# Mutating a nanobody against a Glycomyces monooxygenase

## The starting design and how it sits

The starting design is a 114-residue nanobody that lies against alanine-rich helices of an antibiotic biosynthesis monooxygenase from Glycomyces. All structures and effects described here come from computation, not from experiment.

Target sequence: MRSHRPHHNARAAPVQSSIGSGYGGAMIVVHAYVYAQTEHREAYRAGLQAMREATLAGDAGCLEYSVWADSDDPDKFVFVERWTDLASLKAHIDAPHHVGASAALEALRARPADIHVFEAEPIDL

Starting nanobody: QVQLQESGGGLVQAGGSLRLSCAASGSNSDFIIAGWYRQAPGKQREFVAISHDDKGPYAGSVKGRFTISRDNAKNTVYLQMNSLEPEDTAVYYCNVLVEDRFYWGQGTQVTVSA

Modelled complex:
């Protein structure tokens, strides 16, 4: 952060991006819960890691893309994602690497992915 | 970096057999995931078979007729297709996960005539 109040008009001014929702929209948060078939868990986990690497390497607007394992259910994983705007997320979903990796992983999944998408802005505590 | 070369497609009469091959070059690492997918005109790409263990999985429509196998020494995955039916007509794609990346082949056409 610049030491000079970098013109941050105090109030979550970037929230003003909300007035430009036709312009760029707010930050997008995604939590995608995915479930491996137990017998394919290790291959599935490797595939999730490969999707993360491709996303981080090439998908514009990606602010965070991490993969976490559940502490109790070894077959349960979650992607934790942040995107600059909805357009960036849509481009990621349609990217050849994502379409291809999703197709490869579908056969190893135990149940449909459970995907939650939010518009959000960070707040201080 | 990794290149996939598919072969074995072509025209065959219903009831016939084909064997597809997909050889990888540019890496000495074993496949973590290796599989076959297909796309018929006007349809979404569908999974056909994945070679992760001895038993697949296989798509229901091909189970018992198709067998996936691999030869790690040759970095090659195969699809033996028996008892072919016209609805098996599609472009068949090889897909592999090597190290930390997925790679897709260009596809090979399989056409099954009645």
């Amino acid at each position: 952060m610049r030491s000079h109040r970098p013109h941050h008009n105090a109030r979550a001014a970037p929230v003003q991006s909300s007035i430009g929702s036709g312009y760029g929209g707010a930050m997008i948060v995604v939590h995608a819960y995915v479930y491996a078939q137990t017998e394919h868990r290790e291959a599935y986990r490797a595939g999730l890691q490969a999707m993360r690497e491709a996303t981080l390497a090439g998908d514009a607007g990606c602010l965070e893309y991490s993969v976490w394992a559940d502490s109790d259910d070894p077959d349960k994983f979650v992607f934790v994602e942040r995107w600059t705007d909805l357009a960036s997320l849509k481009a990621h979903i349609d990217a050849p690497h994502h379409v291809g990796a999703s197709a490869a992983l579908e056969a190893l999944r135990a149940r449909p992915a459970d995907i939650h998408v939010f518009e959000a802005e960070p707040i201080d505590l | 970096q990794v290149q996939l070369q598919e072969s074995g497609g072509g025209l065959v009469q219903a009831g016939g057999s084909l064997r597809l091959s997909c050889a990888a070059s540019g890496s000495n690492s074993d496949f973590i995931i290796a599989g076959w997918y297909r796309q018929a005109p006007g349809k979404q790409r569908e999974f056909v078979a994945i070679s992760h263990d001895d038993k697949g999985p296989y798509a229901g429509s091909v189970k018992g007729r198709f067998t996936i196998s691999r030869d790690n020494a040759k970095n090659t995955v195969y699809l033996q297709m028996n008892s072919l039916e016209p609805e098996d007509t599609a472009v068949y794609y090889c897909n592999v996960l090597v190290e930390d990346r997925f790679y897709w082949g260009q596809g090979t056409q399989v056409t099954v005539s009645a």

Numbering runs sequentially along each chain, with no antibody scheme. Residues belong to the binder unless labelled as the target's.

In CDR1, I32 rests on target A43 and A46, and I33 bridges target A43 and L108. In CDR2, I50 also meets target L108, while H52 hydrogen-bonds to target H40 and lies against target A43. In CDR3, L97 touches target A46, D100 sits near the similarly charged target E53, and F102 spreads over target G47, A50, A101, A104 and L105.

The framework takes part too. Y37 covers target A103 and A104, hydrogen-bonding to the latter's backbone, F47 meets target A107, and W104 lies on target G100. Each mutant is built from, and compared with, the best design so far, called the current lead.

## I to Q at position 32, I to Y at position 50, R to E at position 101

I32 rests on target A43 and A46, I50 meets target L108, and R101 grazes target A50. For the binder carrying these mutations, predicted association is strongly disfavored relative to the current lead. No reliable pose emerges. Adding polarity at two hydrophobic contacts is a plausible cause, but the three effects cannot be separated.

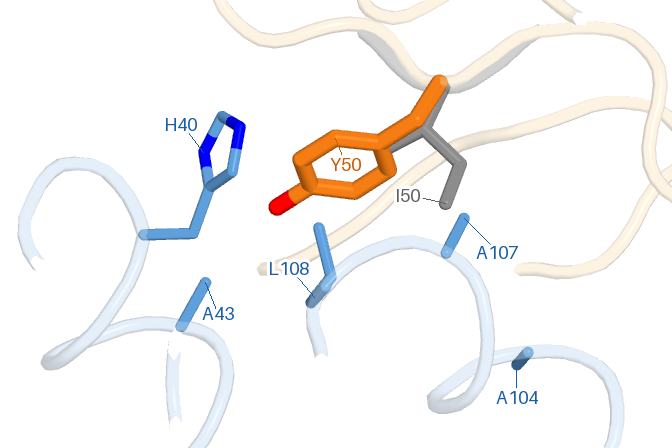
I to Y at position 50, overlaid on the lead's pose near target H40, A43, A104, A107 and L108, with the old side chain gray, the new one orange and target residues blue. Each close-up shows one of several predicted models, with close polar atoms joined by dashes; the text follows the consensus of the predictions, so the two can differ.

## I to F at position 50

Now only I50, the neighbor of target L108, changes. The takeaway for phenylalanine is that predicted binding deteriorates sharply. The binder cannot be placed with confidence. Since phenylalanine is also hydrophobic, the likely problem is the bulk or shape of its ring, which would apply to tyrosine as well.

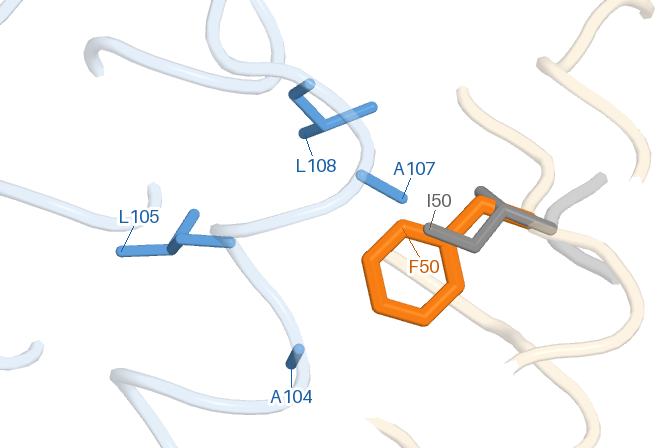
I to F at position 50, with target A104, L105, A107 and L108.

## D to S at position 53

D53 only brushes target H40. Should the binder carry serine here, its affinity is expected to fall. S53 has no stable contact, the pose shifts, and F102 loses target A104 and L105. The aspartate may help shape CDR2, so even a peripheral residue could influence how the whole binder sits.

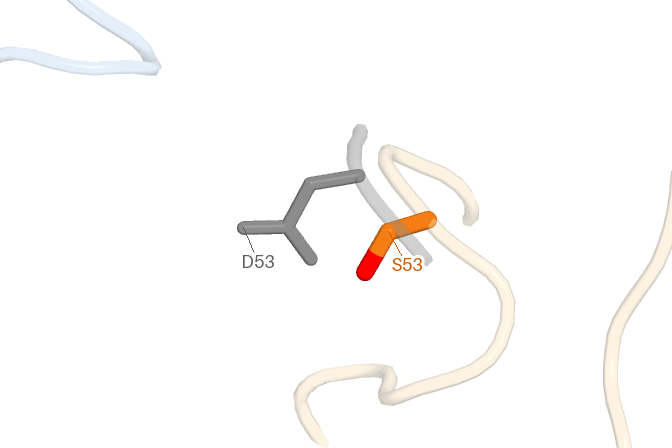
D to S at position 53, with the lead overlaid on the mutant's pose and no target residue near enough to draw.

## I to F at position 32, I to L at position 33, D to E at position 100

The two isoleucines together cover target A43, A46 and L108, and D100 lies near target E53. What these mutations do, basically, is leave predicted binding about as it was. F32 adds target E42, L33 keeps only target L108, and E100 still faces a like charge. P57 gains target L108 while Y37 loses target A103. Gains and losses may cancel, and the lead stays unchanged.

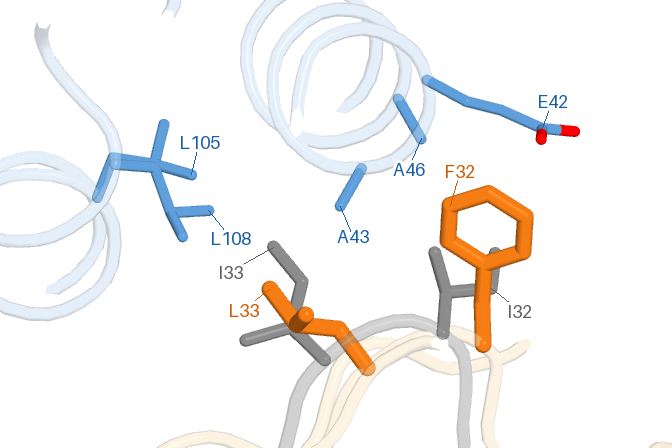
I to F at position 32 and I to L at position 33, with target E42, A43, A46, L105 and L108.

## G to R at position 56, P to K at position 57, F to N at position 102

G56 and P57 skim target H40, with P57 also near target A107 and L108, while F102 covers its broad nonpolar patch. For this mutant, modelled association is disfavored relative to the current lead. The binder adopts a different pose, in which K57 forms a salt bridge with target E106 but R56 and N102 find no lasting partner. The new charge pair probably cannot make up for the lost aromatic packing.

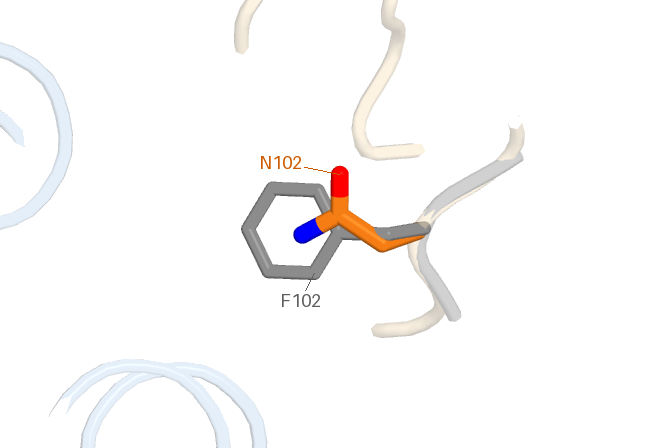
F to N at position 102, with the lead overlaid on the mutant's pose and no target residue within drawing range.

## F to Y at position 102

F102 lies across target G47, A50, A101, A104 and L105, and tyrosine adds just a hydroxyl. Here the takeaway is that computed binding deteriorates. Y102 keeps only target A101 and A104. Although H52 and P57 gain contacts, I32 loses target A46. The hydroxyl seems to fit poorly in this nonpolar patch.

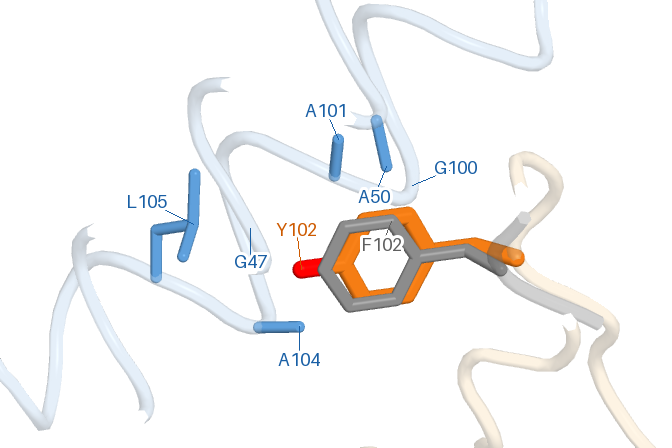
F to Y at position 102, with target G47, A50, G100, A101, A104 and L105.

## P to T at position 57, L to A at position 97

P57 lightly touches target H40, A107 and L108, and L97 leans on target A46. Should the binder carry both mutations, its predicted affinity will fall steeply. There is no dependable pose to inspect. Alanine may be too short to reach target A46, though losing the proline could also matter.

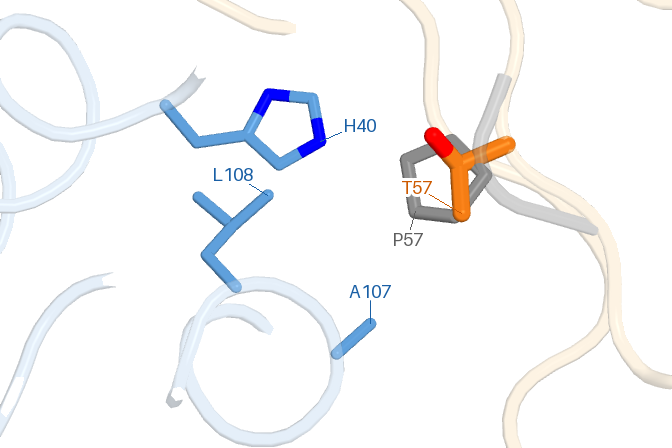
P to T at position 57, overlaid on the lead's pose near target H40, A107 and L108.

## I to E at position 32, L to G at position 97

Both old residues contact target A46, and I32 also meets target A43. In essence, this pair reduces predicted binding. E32 merely grazes target A50, and G97 makes no consistent contact. Y37 gains a hydrogen bond to the backbone of target A103, and P57 and N95 gain packing, but I33, Y37 and F102 each lose some. Removing the hydrophobic cover from target A46 is a likely cost.

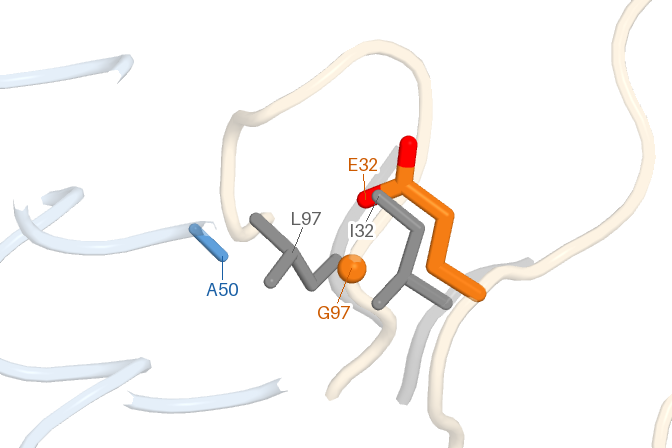
I to E at position 32 and L to G at position 97 near target A50, with the lead overlaid on the mutant's pose.

## I to K at position 32, G to S at position 56, L to F at position 97

I32 and L97 share target A46, and G56 is just within reach of target H40. With these mutations, computed association is less favorable than for the current lead. The pose shifts, with K32 forming a salt bridge to target E53 and F97 resting on target A50. Meanwhile I33 and H52 lose target A43, and Y37 loses target A103. Again, a salt bridge apparently fails to repay disturbed packing.

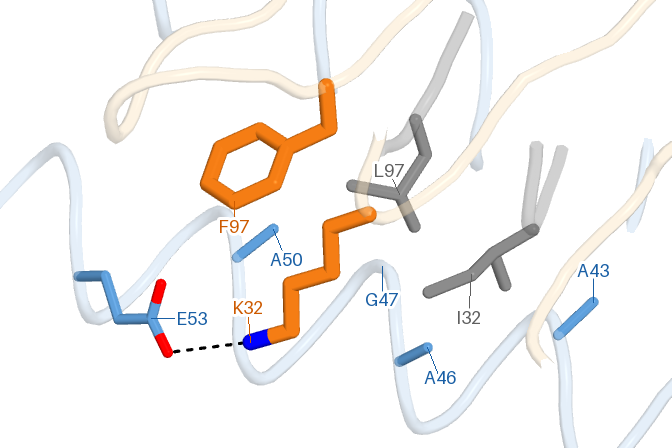
L to F at position 97 and I to K at position 32, with target A43, A46, G47, A50 and E53.

## I to L at position 32

I32, seated on target A43 and A46, is exchanged for its isomer. The upshot is that predicted binding deteriorates. L32 only brushes target A46, although P57 picks up target A107. Leucine branches farther from the backbone, so shape appears to matter even when size and hydrophobicity are preserved.

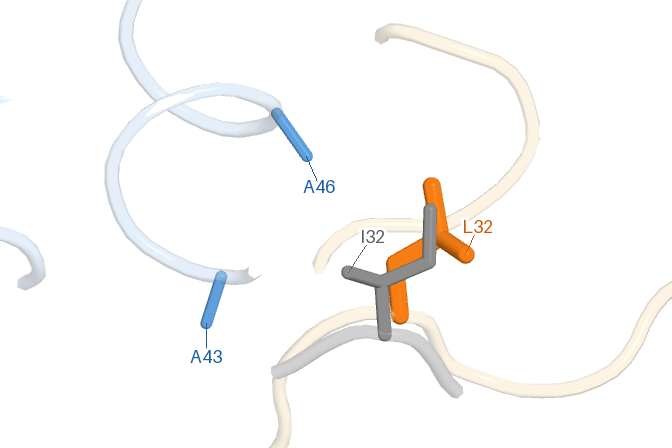
I to L at position 32, with target A43 and A46.

## D to N at position 100

D100 holds a negative charge close to target E53. Should the binder carry asparagine instead, its affinity is predicted to rise. N100 lies against target E53 and hydrogen-bonds to the backbone of target A50. The neutral amide probably relieves repulsion while keeping nearly the same shape. This mutant becomes the current lead.

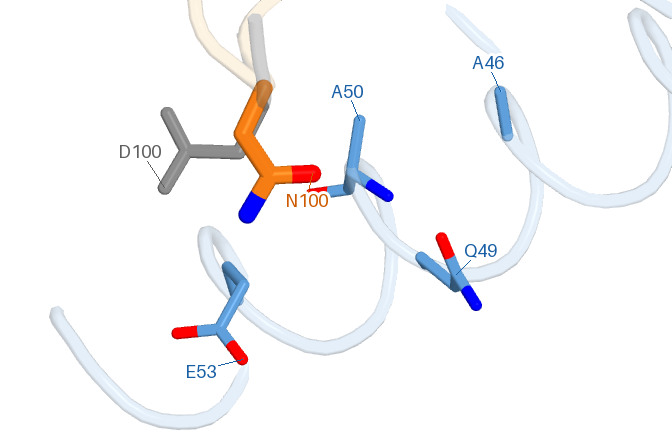
D to N at position 100, with target A46, Q49, A50 and E53.

## I to T at position 33, N to D at position 95

In the current lead, I33 sits on target A43 and N95 skims target A104. What this pair does is greatly reduce modelled binding. No trustworthy pose results. Threonine offers less hydrophobic surface and aspartate brings charge toward an alanine, so either could be responsible.

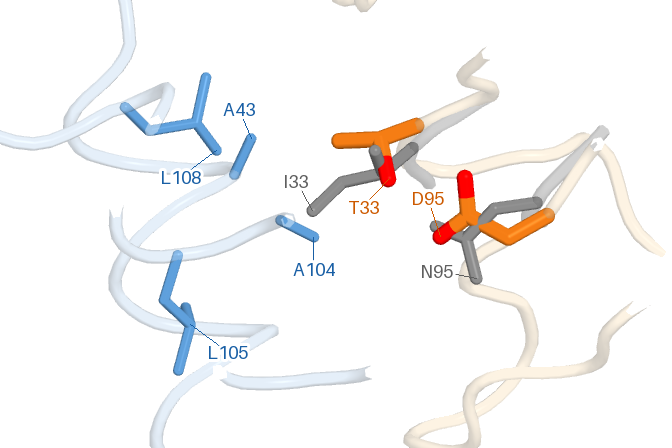
I to T at position 33 and N to D at position 95, with target A43, A104, L105 and L108.

## P to Y at position 57, L to Y at position 97, F to L at position 102

P57 now rests on target H40 and L108, L97 on target A46, and F102 on its usual patch. For the binder carrying all three mutations, predicted association is heavily disfavored relative to the current lead. Its placement is uncertain. The tyrosines may crowd the interface, and leucine may not cover what the phenyl ring does.

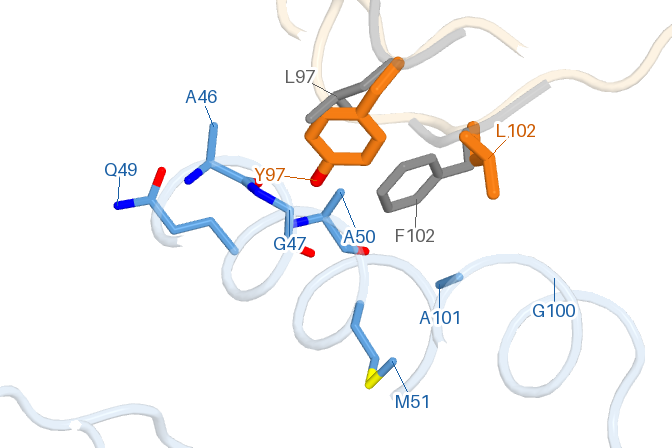
F to L at position 102 and L to Y at position 97, overlaid on the lead's pose near target residues including A46, G47, A50 and A101.

## N to G at position 100

N100 touches target E53 and bonds to the backbone of target A50. The takeaway for glycine is that predicted binding holds roughly steady. The binder's G100 makes only glancing contact with target A50. This suggests that asparagine's advantage over aspartate comes mainly from removing the charge, with the hydrogen bond adding little. The lead keeps N100.

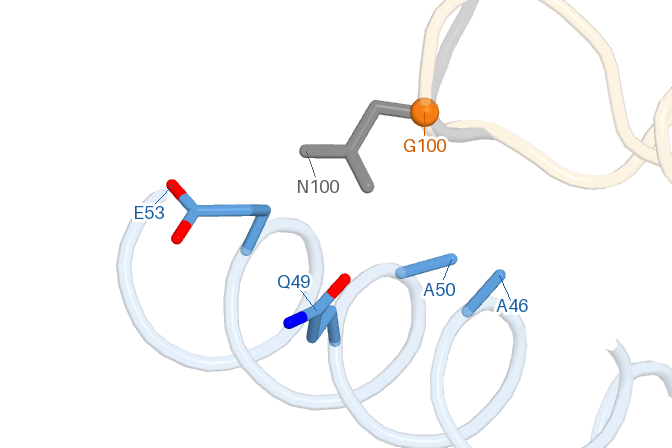
N to G at position 100, with target A46, Q49, A50 and E53.

## I to Q at position 33, G to M at position 56, L to G at position 97

I33 and L97 cover target A43 and A46 respectively, while G56 grazes target H40. With these replacements, affinity is expected to fall a long way. No convincing pose is found. Losing both hydrophobic contacts is a reasonable explanation, though methionine's part is unknown.

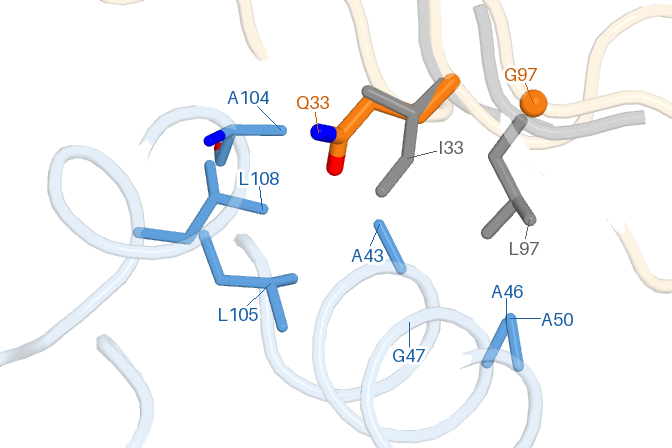
I to Q at position 33 and L to G at position 97, overlaid on the lead's pose near target residues including A43, A46 and L108.

## F to W at position 102

F102 spans target G47 and A50 on one side and target A101, A104 and L105 on the other. Basically, tryptophan reduces computed binding. W102 adds target G100 but leaves target G47 and A50. N100 loses its hydrogen bond, while H52 gains target E42. Like tyrosine, this larger side chain seems unable to sit against both sides at once.

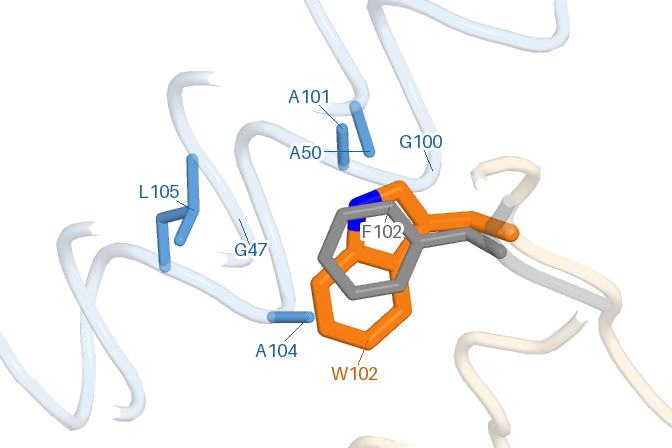
F to W at position 102, with target G47, A50, G100, A101, A104 and L105.

## D to E at position 30, P to L at position 57

D30 has no regular target partner, and P57 lies on target H40 and L108. For the binder carrying this pair, predicted association is strongly favored over the current lead. L57 sits against target H40 and A107, and K55 gains a hydrogen bond to the backbone of target E39. Because E30 also lacks a steady contact, leucine is the likelier contributor, perhaps by letting CDR2 settle differently, but neither mutation is tested alone. Both are carried forward.

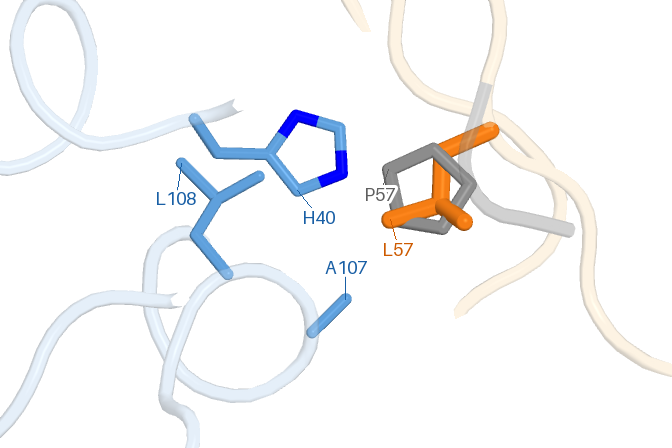
P to L at position 57, with target H40, A107 and L108.

## V to I at position 98

V98 makes no sustained contact with the target. The takeaway for isoleucine is that modelled binding stays about level. I98 finds no partner either. N100 gains packing on target E53 and W104 on target A103, while Y37 loses it on target A104 and L57 on target A107. These changes appear to balance, and the lead keeps V98.

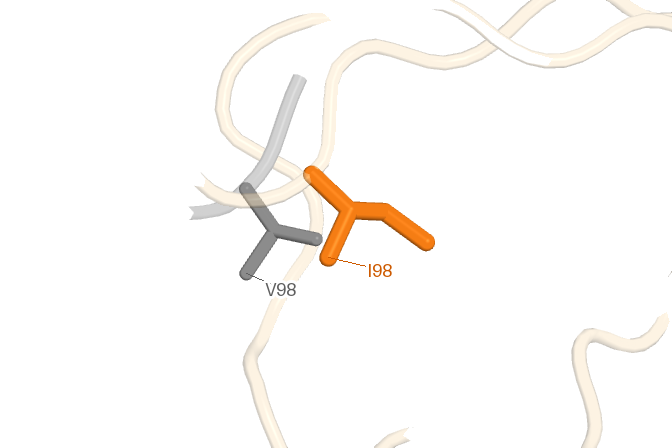
V to I at position 98, with no target residue close enough to show.

## I to V at position 32, K to G at position 55, G to S at position 56

In the current lead, I32 only grazes target A46, K55 bonds to the backbone of target E39, and G56 has no stable contact. Should the binder carry these mutations, its predicted affinity will rise. V32 still grazes target A46, G55 gives up the hydrogen bond, and S56 brushes target H40. Y37 loses target A103, but W104 now covers target A103 and A104 and hydrogen-bonds to the backbone of target G100. The benefit may therefore be indirect, through better seating of the framework. No single mutation can be credited, and all three are kept.

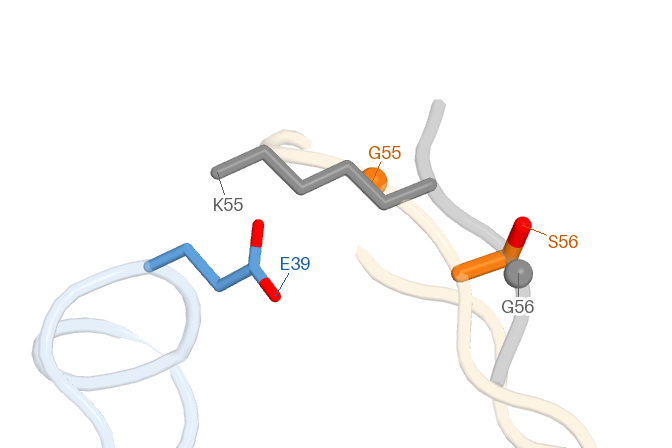
K to G at position 55 and G to S at position 56, with target E39.

## What this target wants from a binder

The best design carries D to E at position 30, I to V at position 32, K to G at position 55, G to S at position 56, P to L at position 57 and D to N at position 100. It is predicted to bind far better than the starting design, with a confidently modelled interface.

Final nanobody: QVQLQESGGGLVQAGGSLRLSCAASGSNSEFVIAGWYRQAPGKQREFVAISHDDGSLYAGSVKGRFTISRDNAKNTVYLQMNSLEPEDTAVYYCNVLVENRFYWGQGTQVTVSA

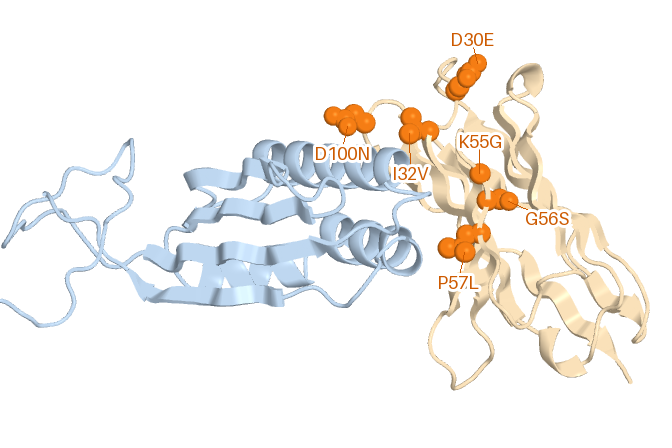
The whole final complex, with the target pale blue, the binder pale orange and side chains that differ from the start as orange spheres.

The predictions favor closely fitted hydrophobic side chains over the target's alanine-rich helices. Phenylalanine at position 102 is central and is preferred to both tyrosine and tryptophan. Position 50 favors isoleucine over an aromatic ring against target L108. Aliphatic residues suit positions 33, 57 and 97, although that evidence comes from combined mutations. Position 32 prefers isoleucine to leucine, while valine and phenylalanine are tolerated alongside other changes.

Y37, F47, H52 and W104 complete the interface with ring packing and, except for F47, hydrogen bonds, but no replacements are tested there. At position 100, beside target E53, the predictions favor a neutral residue. They argue against a negative charge there, against shrinking the hydrophobic contacts or making them polar, and against gaining a salt bridge at the expense of packing across the helices.